Fitting an antibody to a SAM domain-containing protein

A surface that mixes aliphatic side chains, carboxylates and exposed backbone poses a chemical problem: a binder has to cover the greasy parts without stranding polar groups away from water. The SAM domain-containing protein of Guillardia theta offers such a surface. Structures and binding changes alike come from computer prediction here, not from laboratory measurement.

Target sequence: MGCGHCKKRIEQQKEISEMSLSDVKNLFKSMQLPKAAEGVESGGIDGKTLLDLYRDASLHDLFVAPSPDGLGLTQIQFKGRFMSEMKRRLGPPVIQTSS

Starting antibody Fv: VH: EVQLVESGGGLVQPGGSLRLSCAASGFNIKGASIHWVRQAPGKGLEWVASIFAFNGNSYYADSVKGRFTISADTSKNTAYLQMNSLRAEDTAVYYCARRGYGEGGYGYFLYWGQGTLVTVSS VL: DIQMTQSPSSLSASVGDRVTITCRASQSIGNNLAWYQQKPGKAPKLLIYSASSLQSGVPSRFSGSRSGTDFTLTISSLQPEDFATYYCQQGYIEGSPYITFGQGTKVEIK

Modelled complex:
């Protein structure tokens, strides 16, 4: 085991991938993004879906797209609170580099 | 840069079929919605159909419901409008469009293709 | 469903004139309205979104306003490149994916 934060990221990836719709809604509420929690319900964004959207930066417009297209975050909310929290848990988006 | 390019327009007889394509570049259509808006010669704009690739949902104007089908092929980054049972009143330039998201135009059609002409005539 | 009644259908104006175009929504839509400019043979171009927000790159002579269900596009001093057809559009309303355009206003040189 060469890296403590690598282990933490693997555990966070598994935890997030197993989240229900309700769990994802609560995650957004805990980030003080309650309006996005409504979009999670309407869009059916469970943990696996959230992880897939986060990992592929080409899909990130969905976070700022208004309902029903997406979650309706402002650019400040997306770039700030949401991205900071997700990077803290998971590291930067991985699929962006694989093109 | 976001670009949309329509193709597949042409002359078709009443009752015929035609498939339009909307090729997207500069964004991933899996993470977006694609919309078709048409304009009959000398007339105004009319929304036709939308596909929300995010959840797979599609929506249609009443005037085309049951005759037109919108779809997407994410591997080709392209949306399609399959038009069946065509009528004279379907004659129009067909535009595909995407909404602006966080970059401006928030929720409104910021990006448009050049349009493709469909003529339904005997 | 929501109808958008746009007036006038056409108008003639001279360079430098103040031009006013209106749309009326058949029910309350809040600020969920956009304005587009379209020149012959071209796709529409977004001018105003959310009733009064000026899209990037659009000249400041364009403005939008709302009074209840009445929406106004104003061109403060008409320029030669502003001769075009203008459309309003009600945008997405929560719970409804359907979209409606006004019938258009053709602005012609006098």
């Amino acid at each position: 085991m060469g890296c403590g934060h690598c282990k933490k990221r693997i555990e966070q990836q598994k935890e997030i991938s197993e989240m229900s719709l309700s769990d994802v809604k609560n995650l957004f509420k805990s980030m003080q993004l309650p309006k996005a929690a409504e979009g999670v319900e309407s869009g059916g964004i469970d943990g696996k879906t959230l992880l897939d959207l986060y990992r592929d930066a080409s899909l990130h417009d969905l976070f700022v797209a208004p309902s029903p297209d997406g979650l309706g975050l402002t650019q400040i909310q997306f770039k700030g609170r949401f991205m900071s929290e997700m990077k803290r848990r998971l590291g930067p988006p991985v699929i962006q580099t694989s093109s | 840069e976001v670009q949309l390019v329509e193709s597949g327009g042409g002359l078709v007889q009443p009752g015929g079929s035609l498939r339009l394509s909307c090729a997207a570049s500069g964004f991933n259509i899996k993470g977006a919605s694609i919309h078709w808006v048409r304009q009959a010669p000398g007339k105004g704009l009319e929304w036709v159909a939308s596909i929300f690739a995010f959840n797979g949902n599609s929506y249609y104007a009443d005037s085309v419901k049951g005759r037109f089908t919108i779809s997407a092929d994410t591997s080709k980054n392209t949306a399609y409008l399959q038009m069946n049972s065509l009528r004279a009143e379907d004659t129009a330039v067909y535009y595909c469009a995407r909404r602006g998201y966080g970059e401006g135009g928030y929720g409104y059609f910021l990006y448009w293709g050049q349009g493709t002409l469909v003529t339904v005539s005997s | 469903d929501i109808q958008m009644t746009q007036s006038p259908s056409s108008l003639s104006a001279s360079v430098g004139d103040r031009v006013t175009i209106t749309c009326r929504a058949s029910q309350s839509i809040g600020n969920n309205l956009a304005w587009y400019q379209q020149k012959p043979g071209k796709a529409p171009k977004l001018l105003i979104y959310s009733a009064s927000s000026l899209q990037s790159g659009v000249p400041s002579r364009f403005s939008g306003s709302r009074s209840g269900t009445d929406f106004t596009l104003t061109i403060s001093s008409l320029q030669p490149e502003d001769f075009a057809t203008y459309y309003c559009q009600q945008g997405y309303i929560e719970g409804s994916p359907y979209i409606t355009f006004g019938q258009g206003t053709k602005v012609e040189i006098k």

Numbering runs sequentially along each chain. At the start, heavy-chain F52 rests on target D69, heavy-chain F54 on target G43, I45 and L62, and heavy-chain Y106 on the target's V64 to P66 stretch. Each candidate is made from and compared with the current lead, initially this Fv.

1. Heavy-chain N28Q/R98N changes a CDR-H1 asparagine that grazes target L59 and a CDR-H3 arginine with no stable target contact. Predicted affinity is lower. The candidate cannot be placed reliably on the target, and the effects of the two mutations cannot be separated.

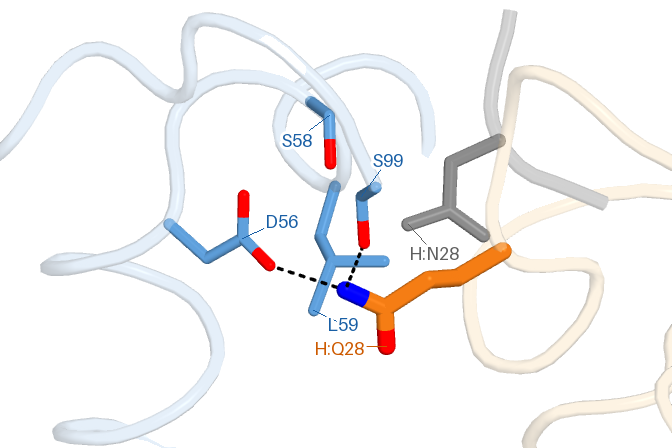
Heavy-chain N28Q, with the old side chain gray, the new one orange, and target D56, S58, L59 and S99 blue. Only one of the repeated predictions is pictured each time, with dashes for its possible hydrogen bonds; the text counts only contacts that most of the models share.

2. Heavy-chain A32R puts a long, charged side chain at a CDR-H1 position that makes no lasting contact. The mutation is predicted to diminish binding. No dependable pose emerges; perhaps arginine needs more room than the loop allows.

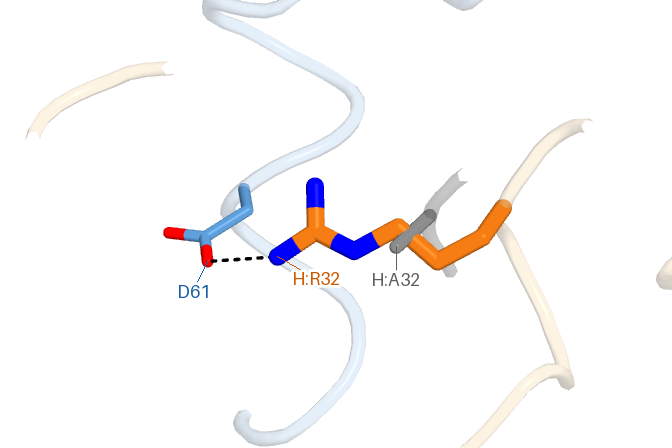
Heavy-chain A32R with target D61.

3. Heavy-chain Y106F removes the hydroxyl from a CDR-H3 tyrosine that hydrogen-bonds to the backbone of target V64 and lies against P66. Predicted affinity is essentially unchanged. Phenylalanine covers target A65 and P66, while heavy-chain E103 gains a salt bridge to target K79 and light-chain Y92 a hydrogen bond to target D69. These may offset the lost bond.

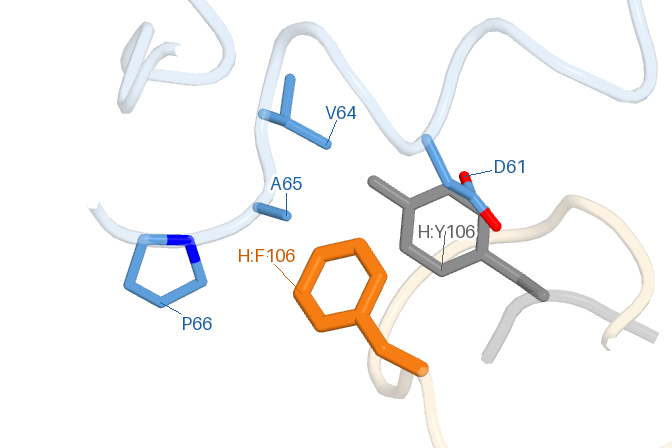
Heavy-chain Y106F with target V64, A65 and P66, the old binder overlaid on the new pose.

4. Light-chain Y92W enlarges a CDR-L3 ring that has no consistent partner on the target. Predicted affinity decreases. The binding geometry becomes uncertain, so crowding by the larger indole is only a possible explanation.

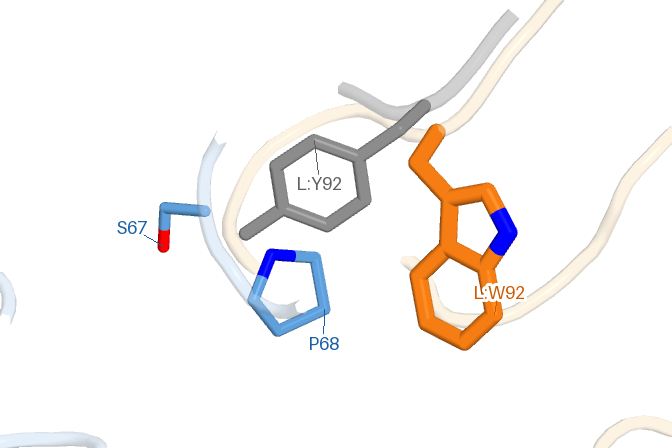
Light-chain Y92W overlaid on the earlier pose, with target S67 and P68.

5. Heavy-chain F54Y/G102D adds a hydroxyl to the CDR-H2 ring lying on target G43, I45 and L62, and replaces a CDR-H3 glycine without steady contacts. The pair is predicted to impair binding. There is no trustworthy pose to inspect, but either burying a hydroxyl or restricting the loop could be costly.

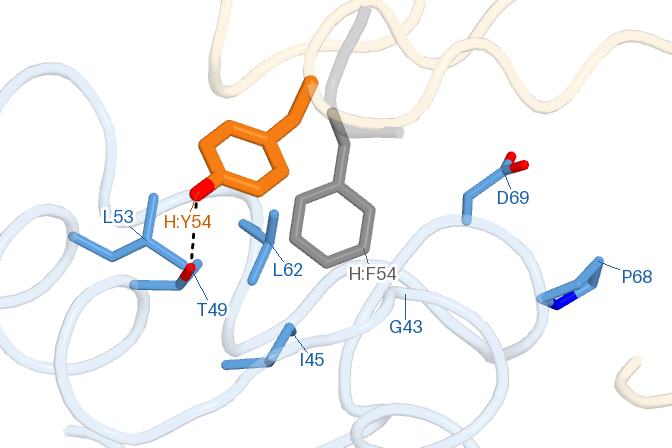
Heavy-chain F54Y with target G43, I45, T49, L53 and L62.

6. Heavy-chain G31R replaces a CDR-H1 glycine that lightly brushes target L59 and L62. Predicted affinity is much lower. No clear binding mode remains, plausibly because a bulky cation fits poorly where the loop passes these leucines.

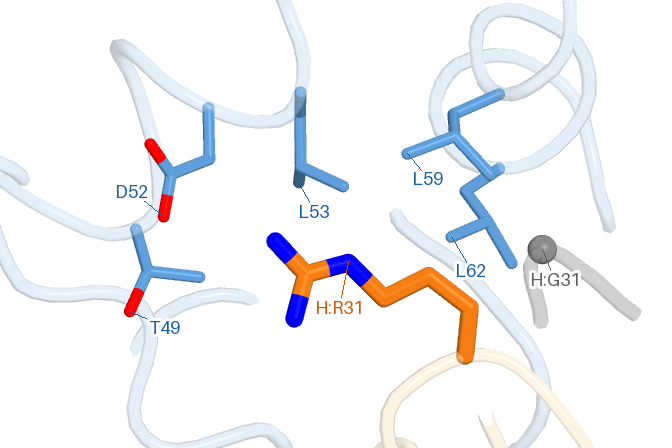
Heavy-chain G31R with target D52, L53, L59 and L62.

7. Heavy-chain F54Y/R98V again alters the ring on target G43, I45 and L62, this time along with the unengaged CDR-H3 arginine. It is predicted to diminish binding sharply, and its placement is unresolved. Both F54Y candidates fare poorly, which casts suspicion on the hydroxyl, but so do both that replace heavy-chain R98. Neither mutation is tested alone.

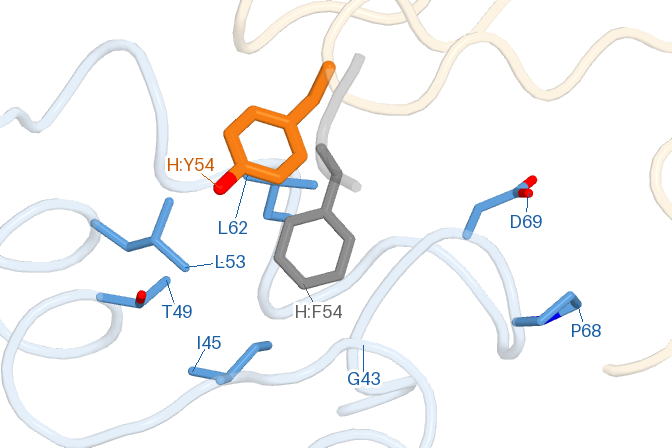
Heavy-chain F54Y with target G43, I45, L62 and D69.

8. Heavy-chain Y101T with light-chain Y92R replaces a CDR-H3 tyrosine that skims target D61 and the uncommitted CDR-L3 tyrosine. Predicted affinity holds level. The threonine meets target S58, the arginine forms a salt bridge with target D69, and heavy-chain F54 reaches target G70. The new ion pair may only repay the cost of taking water from its charges.

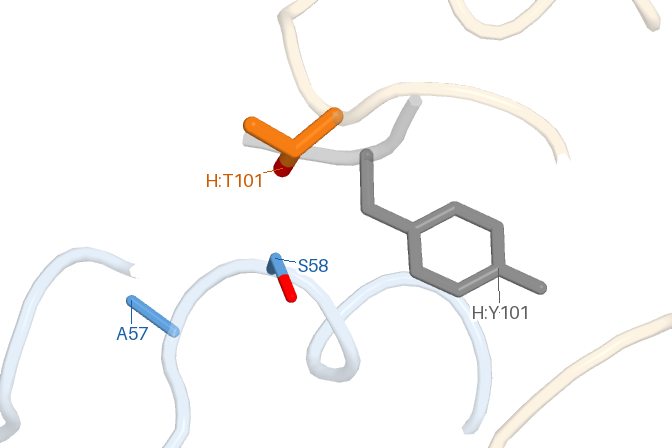
Heavy-chain Y101T with target A57 and S58, the old binder overlaid on the new pose.

9. Heavy-chain R99Y with light-chain Y92N changes CDR-H3 and CDR-L3 residues that lack persistent contacts. Predicted affinity stays about the same. The new tyrosine only grazes target D61, and the asparagine target P66. The pose shifts, bringing heavy-chain F52 onto target L62, heavy-chain F54 onto target L53, and heavy-chain N55 into a hydrogen bond with the target D69 backbone. Why these additions bring no gain is unclear.

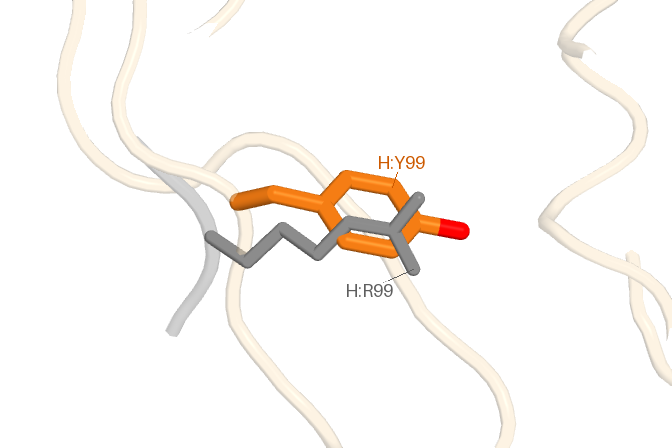
Heavy-chain R99Y, the old binder overlaid on the new pose, with no target residue near enough to draw.

10. Heavy-chain Y106K with light-chain Y92V removes the ring that engages target V64 and P66, along with the CDR-L3 ring that has no regular partner. Predicted affinity decreases steeply, and no reliable pose is found. Losing an aromatic face against proline may contribute, since phenylalanine is tolerated there, but the valine could also be responsible.

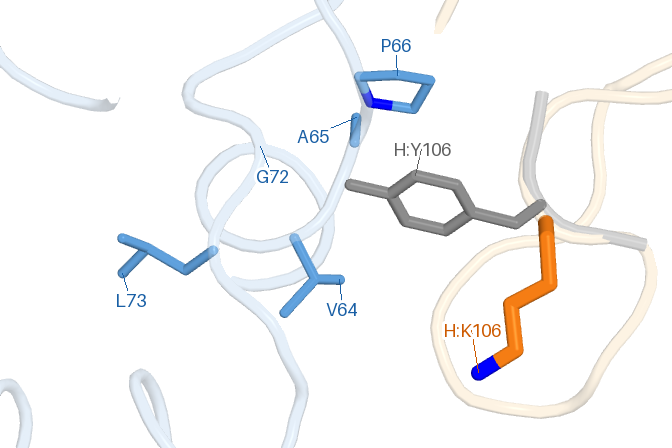
Heavy-chain Y106K overlaid on the earlier pose, with target V64, A65 and P66.

11. Heavy-chain N55M/G105W replaces a CDR-H2 asparagine that just reaches target P68 and a CDR-H3 glycine with no firm contact. The pair is predicted to boost binding greatly, and this candidate becomes the current lead. In a shifted pose, methionine lies across target G39, G43, L62, D69 and G70. Heavy-chain F54 adds target T49 and L53, and heavy-chain G31 hydrogen-bonds to target L62, backbone to backbone. Flexible, nonpolar methionine probably suits the space left open by the target's glycines. The tryptophan finds no steady partner but might reshape its loop, so neither mutation earns sole credit.

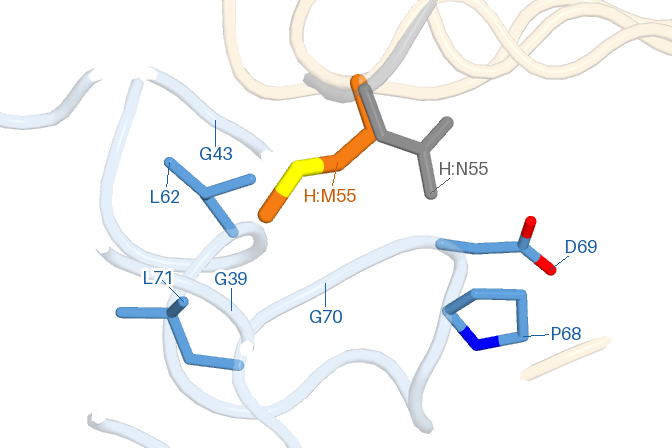
Heavy-chain N55M with target G39, G43, L62, D69 and G70, the old binder overlaid on the new pose.

12. Heavy-chain G26V, made with N55M/G105W now in place, changes a CDR-H1 glycine that holds no stable contact. Predicted affinity is about unchanged. Valine merely brushes target S98, near the end of the chain, and probably buries too little surface to matter.

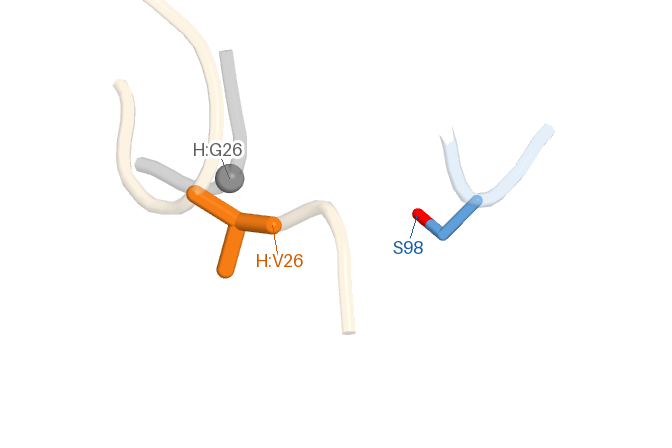
Heavy-chain G26V with target S98.

13. Heavy-chain F54H swaps the ring now seated on target G43, I45, T49, L53 and L62. The mutation is predicted to impair binding. Histidine keeps target L62 and hydrogen-bonds to the G43 backbone but loses the remaining packing. Light-chain Y92 picks up target P66 and D69, yet these gains apparently cannot replace a phenyl ring on a hydrophobic patch.

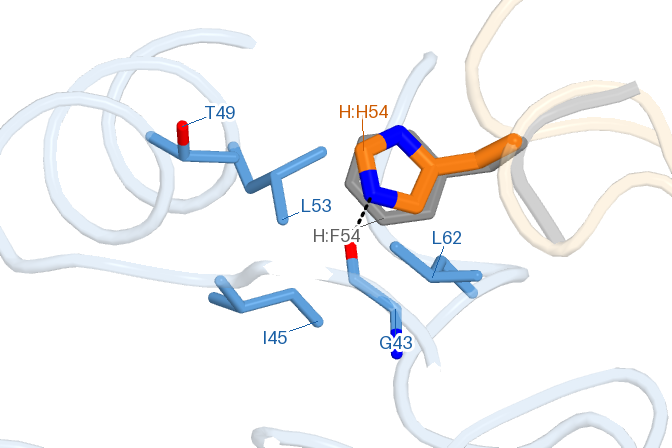
Heavy-chain F54H with target G43, I45, T49, L53 and L62.

14. Heavy-chain N28A shortens a residue that now leans on target L59 and makes a backbone hydrogen bond with target S58. Predicted affinity is lower. Alanine has only glancing contact with either, suggesting that the asparagine side chain helps seat this part of CDR-H1.

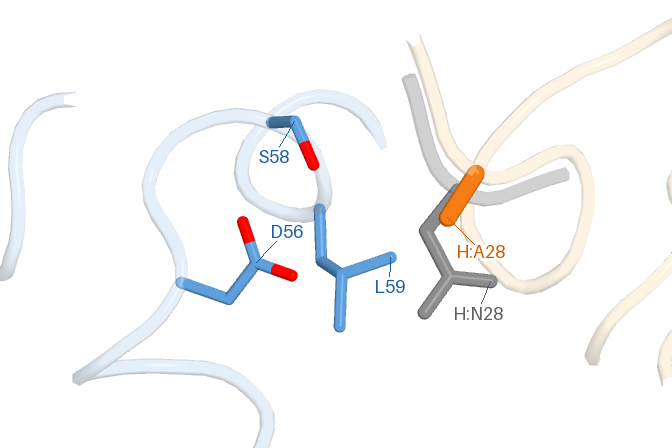
Heavy-chain N28A with target D56, S58 and L59.

15. Heavy-chain R99Y removes an arginine that, in the current lead, forms a salt bridge with target D61. Predicted affinity remains similar. Tyrosine scarcely reaches that aspartate, heavy-chain Y101 takes over target A65 and P66 from heavy-chain Y106, and heavy-chain K30 meets target L59. This rearrangement may compensate for the missing ion pair.

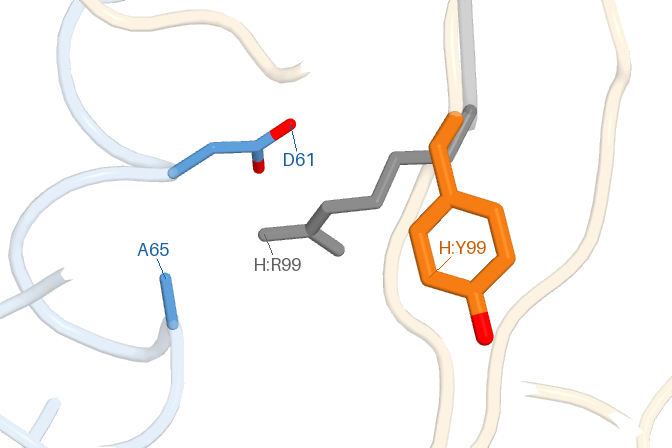
Heavy-chain R99Y with target D61 and A65.

16. Heavy-chain G31N/Y59F alters the glycine bonded to the target L62 backbone and a CDR-H2 tyrosine that both touches and hydrogen-bonds to target D69. It is predicted to impair binding severely, and the complex has no well-defined arrangement. Asparagine may obstruct the close backbone approach, in keeping with G31R, while phenylalanine lacks the hydroxyl to donate to aspartate. Either or both could matter.

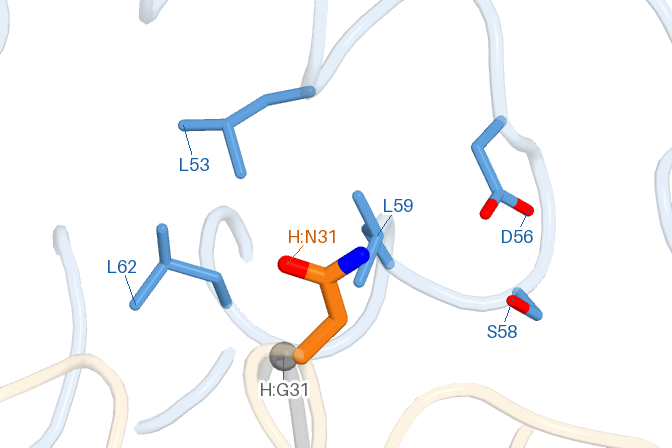
Heavy-chain G31N overlaid on the earlier pose, with target L53, L59 and L62.

17. Heavy-chain Y101F takes the hydroxyl off a CDR-H3 ring that rests against target D61. It is predicted to improve binding and is carried into the current lead. Phenylalanine sits on target S58, light-chain Y92 and E94 meet target P66, and that tyrosine also hydrogen-bonds to target D69. Heavy-chain Y106 releases target A65. The less polar ring may settle in a way that lets the light chain close in. Touching target S58 is unlikely to be the whole reason, since threonine does so in candidate 8 without a net gain.

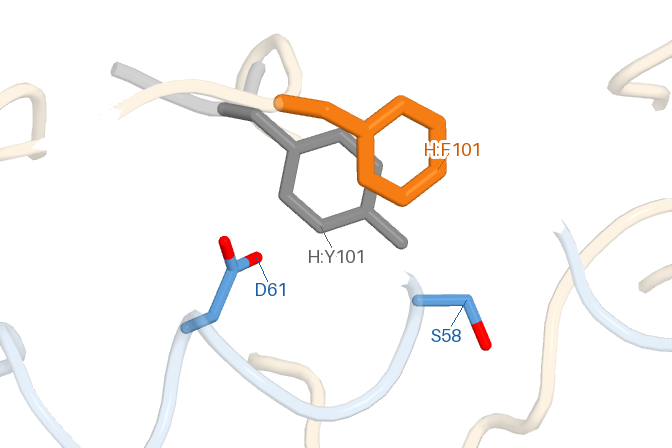
Heavy-chain Y101F with target S58 and D61.

18. Light-chain Y92H replaces the tyrosine now lying on target P66 and hydrogen-bonded to target D69. Predicted affinity is comparable, and the current lead stays. Histidine preserves both interactions, so a smaller ring that can donate a hydrogen bond appears sufficient.

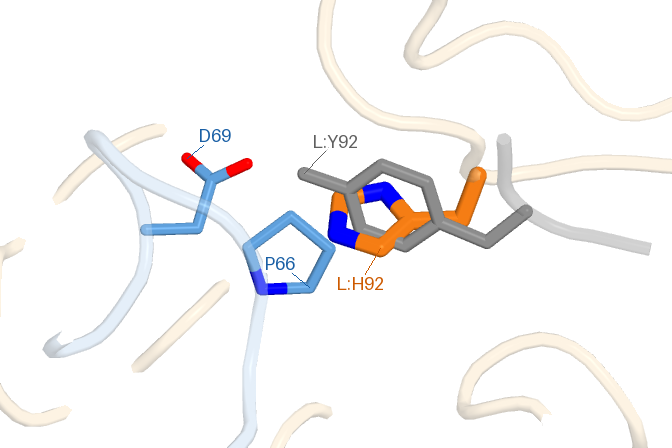
Light-chain Y92H with target P66 and D69.

The best design overall is candidate 17, carrying heavy-chain N55M/Y101F/G105W. Its predicted affinity is much higher than that of the starting Fv, although confidence in its modelled interface is only moderate.

Final antibody Fv: VH: EVQLVESGGGLVQPGGSLRLSCAASGFNIKGASIHWVRQAPGKGLEWVASIFAFMGNSYYADSVKGRFTISADTSKNTAYLQMNSLRAEDTAVYYCARRGFGEGWYGYFLYWGQGTLVTVSS VL: DIQMTQSPSSLSASVGDRVTITCRASQSIGNNLAWYQQKPGKAPKLLIYSASSLQSGVPSRFSGSRSGTDFTLTISSLQPEDFATYYCQQGYIEGSPYITFGQGTKVEIK

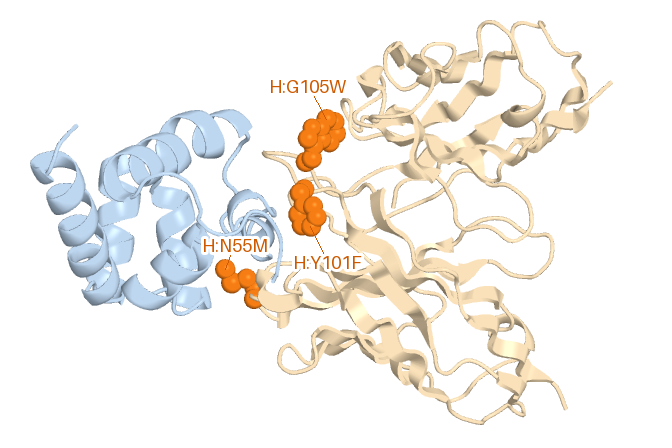
The final complex, with the target pale blue, the binder pale orange, and heavy-chain N55M/Y101F/G105W as orange spheres.

For this target, the predictions favor a nonpolar center in CDR-H2: heavy-chain F54 on the target's I45, L53 and L62 patch, and heavy-chain M55 over the nearby glycines, the latter tested only alongside heavy-chain W105. In CDR-H3 they prefer phenylalanine to tyrosine at heavy-chain 101. In CDR-H1 they favor keeping heavy-chain N28 by target S58 and L59, and heavy-chain G31 against the target L62 backbone.

Around that center, the target's carboxylates take polar partners. Target D69 accepts hydrogen bonds from heavy-chain N57 and Y59 and from tyrosine or histidine at light-chain 92. Target D61 pairs with heavy-chain R98 and R99, though R99 appears replaceable. The predictions argue against arginine at heavy-chain 31 or 32, a more polar ring at heavy-chain 54 and tryptophan at light-chain 92, and they do not reward trading central hydrophobic packing for an extra hydrogen bond.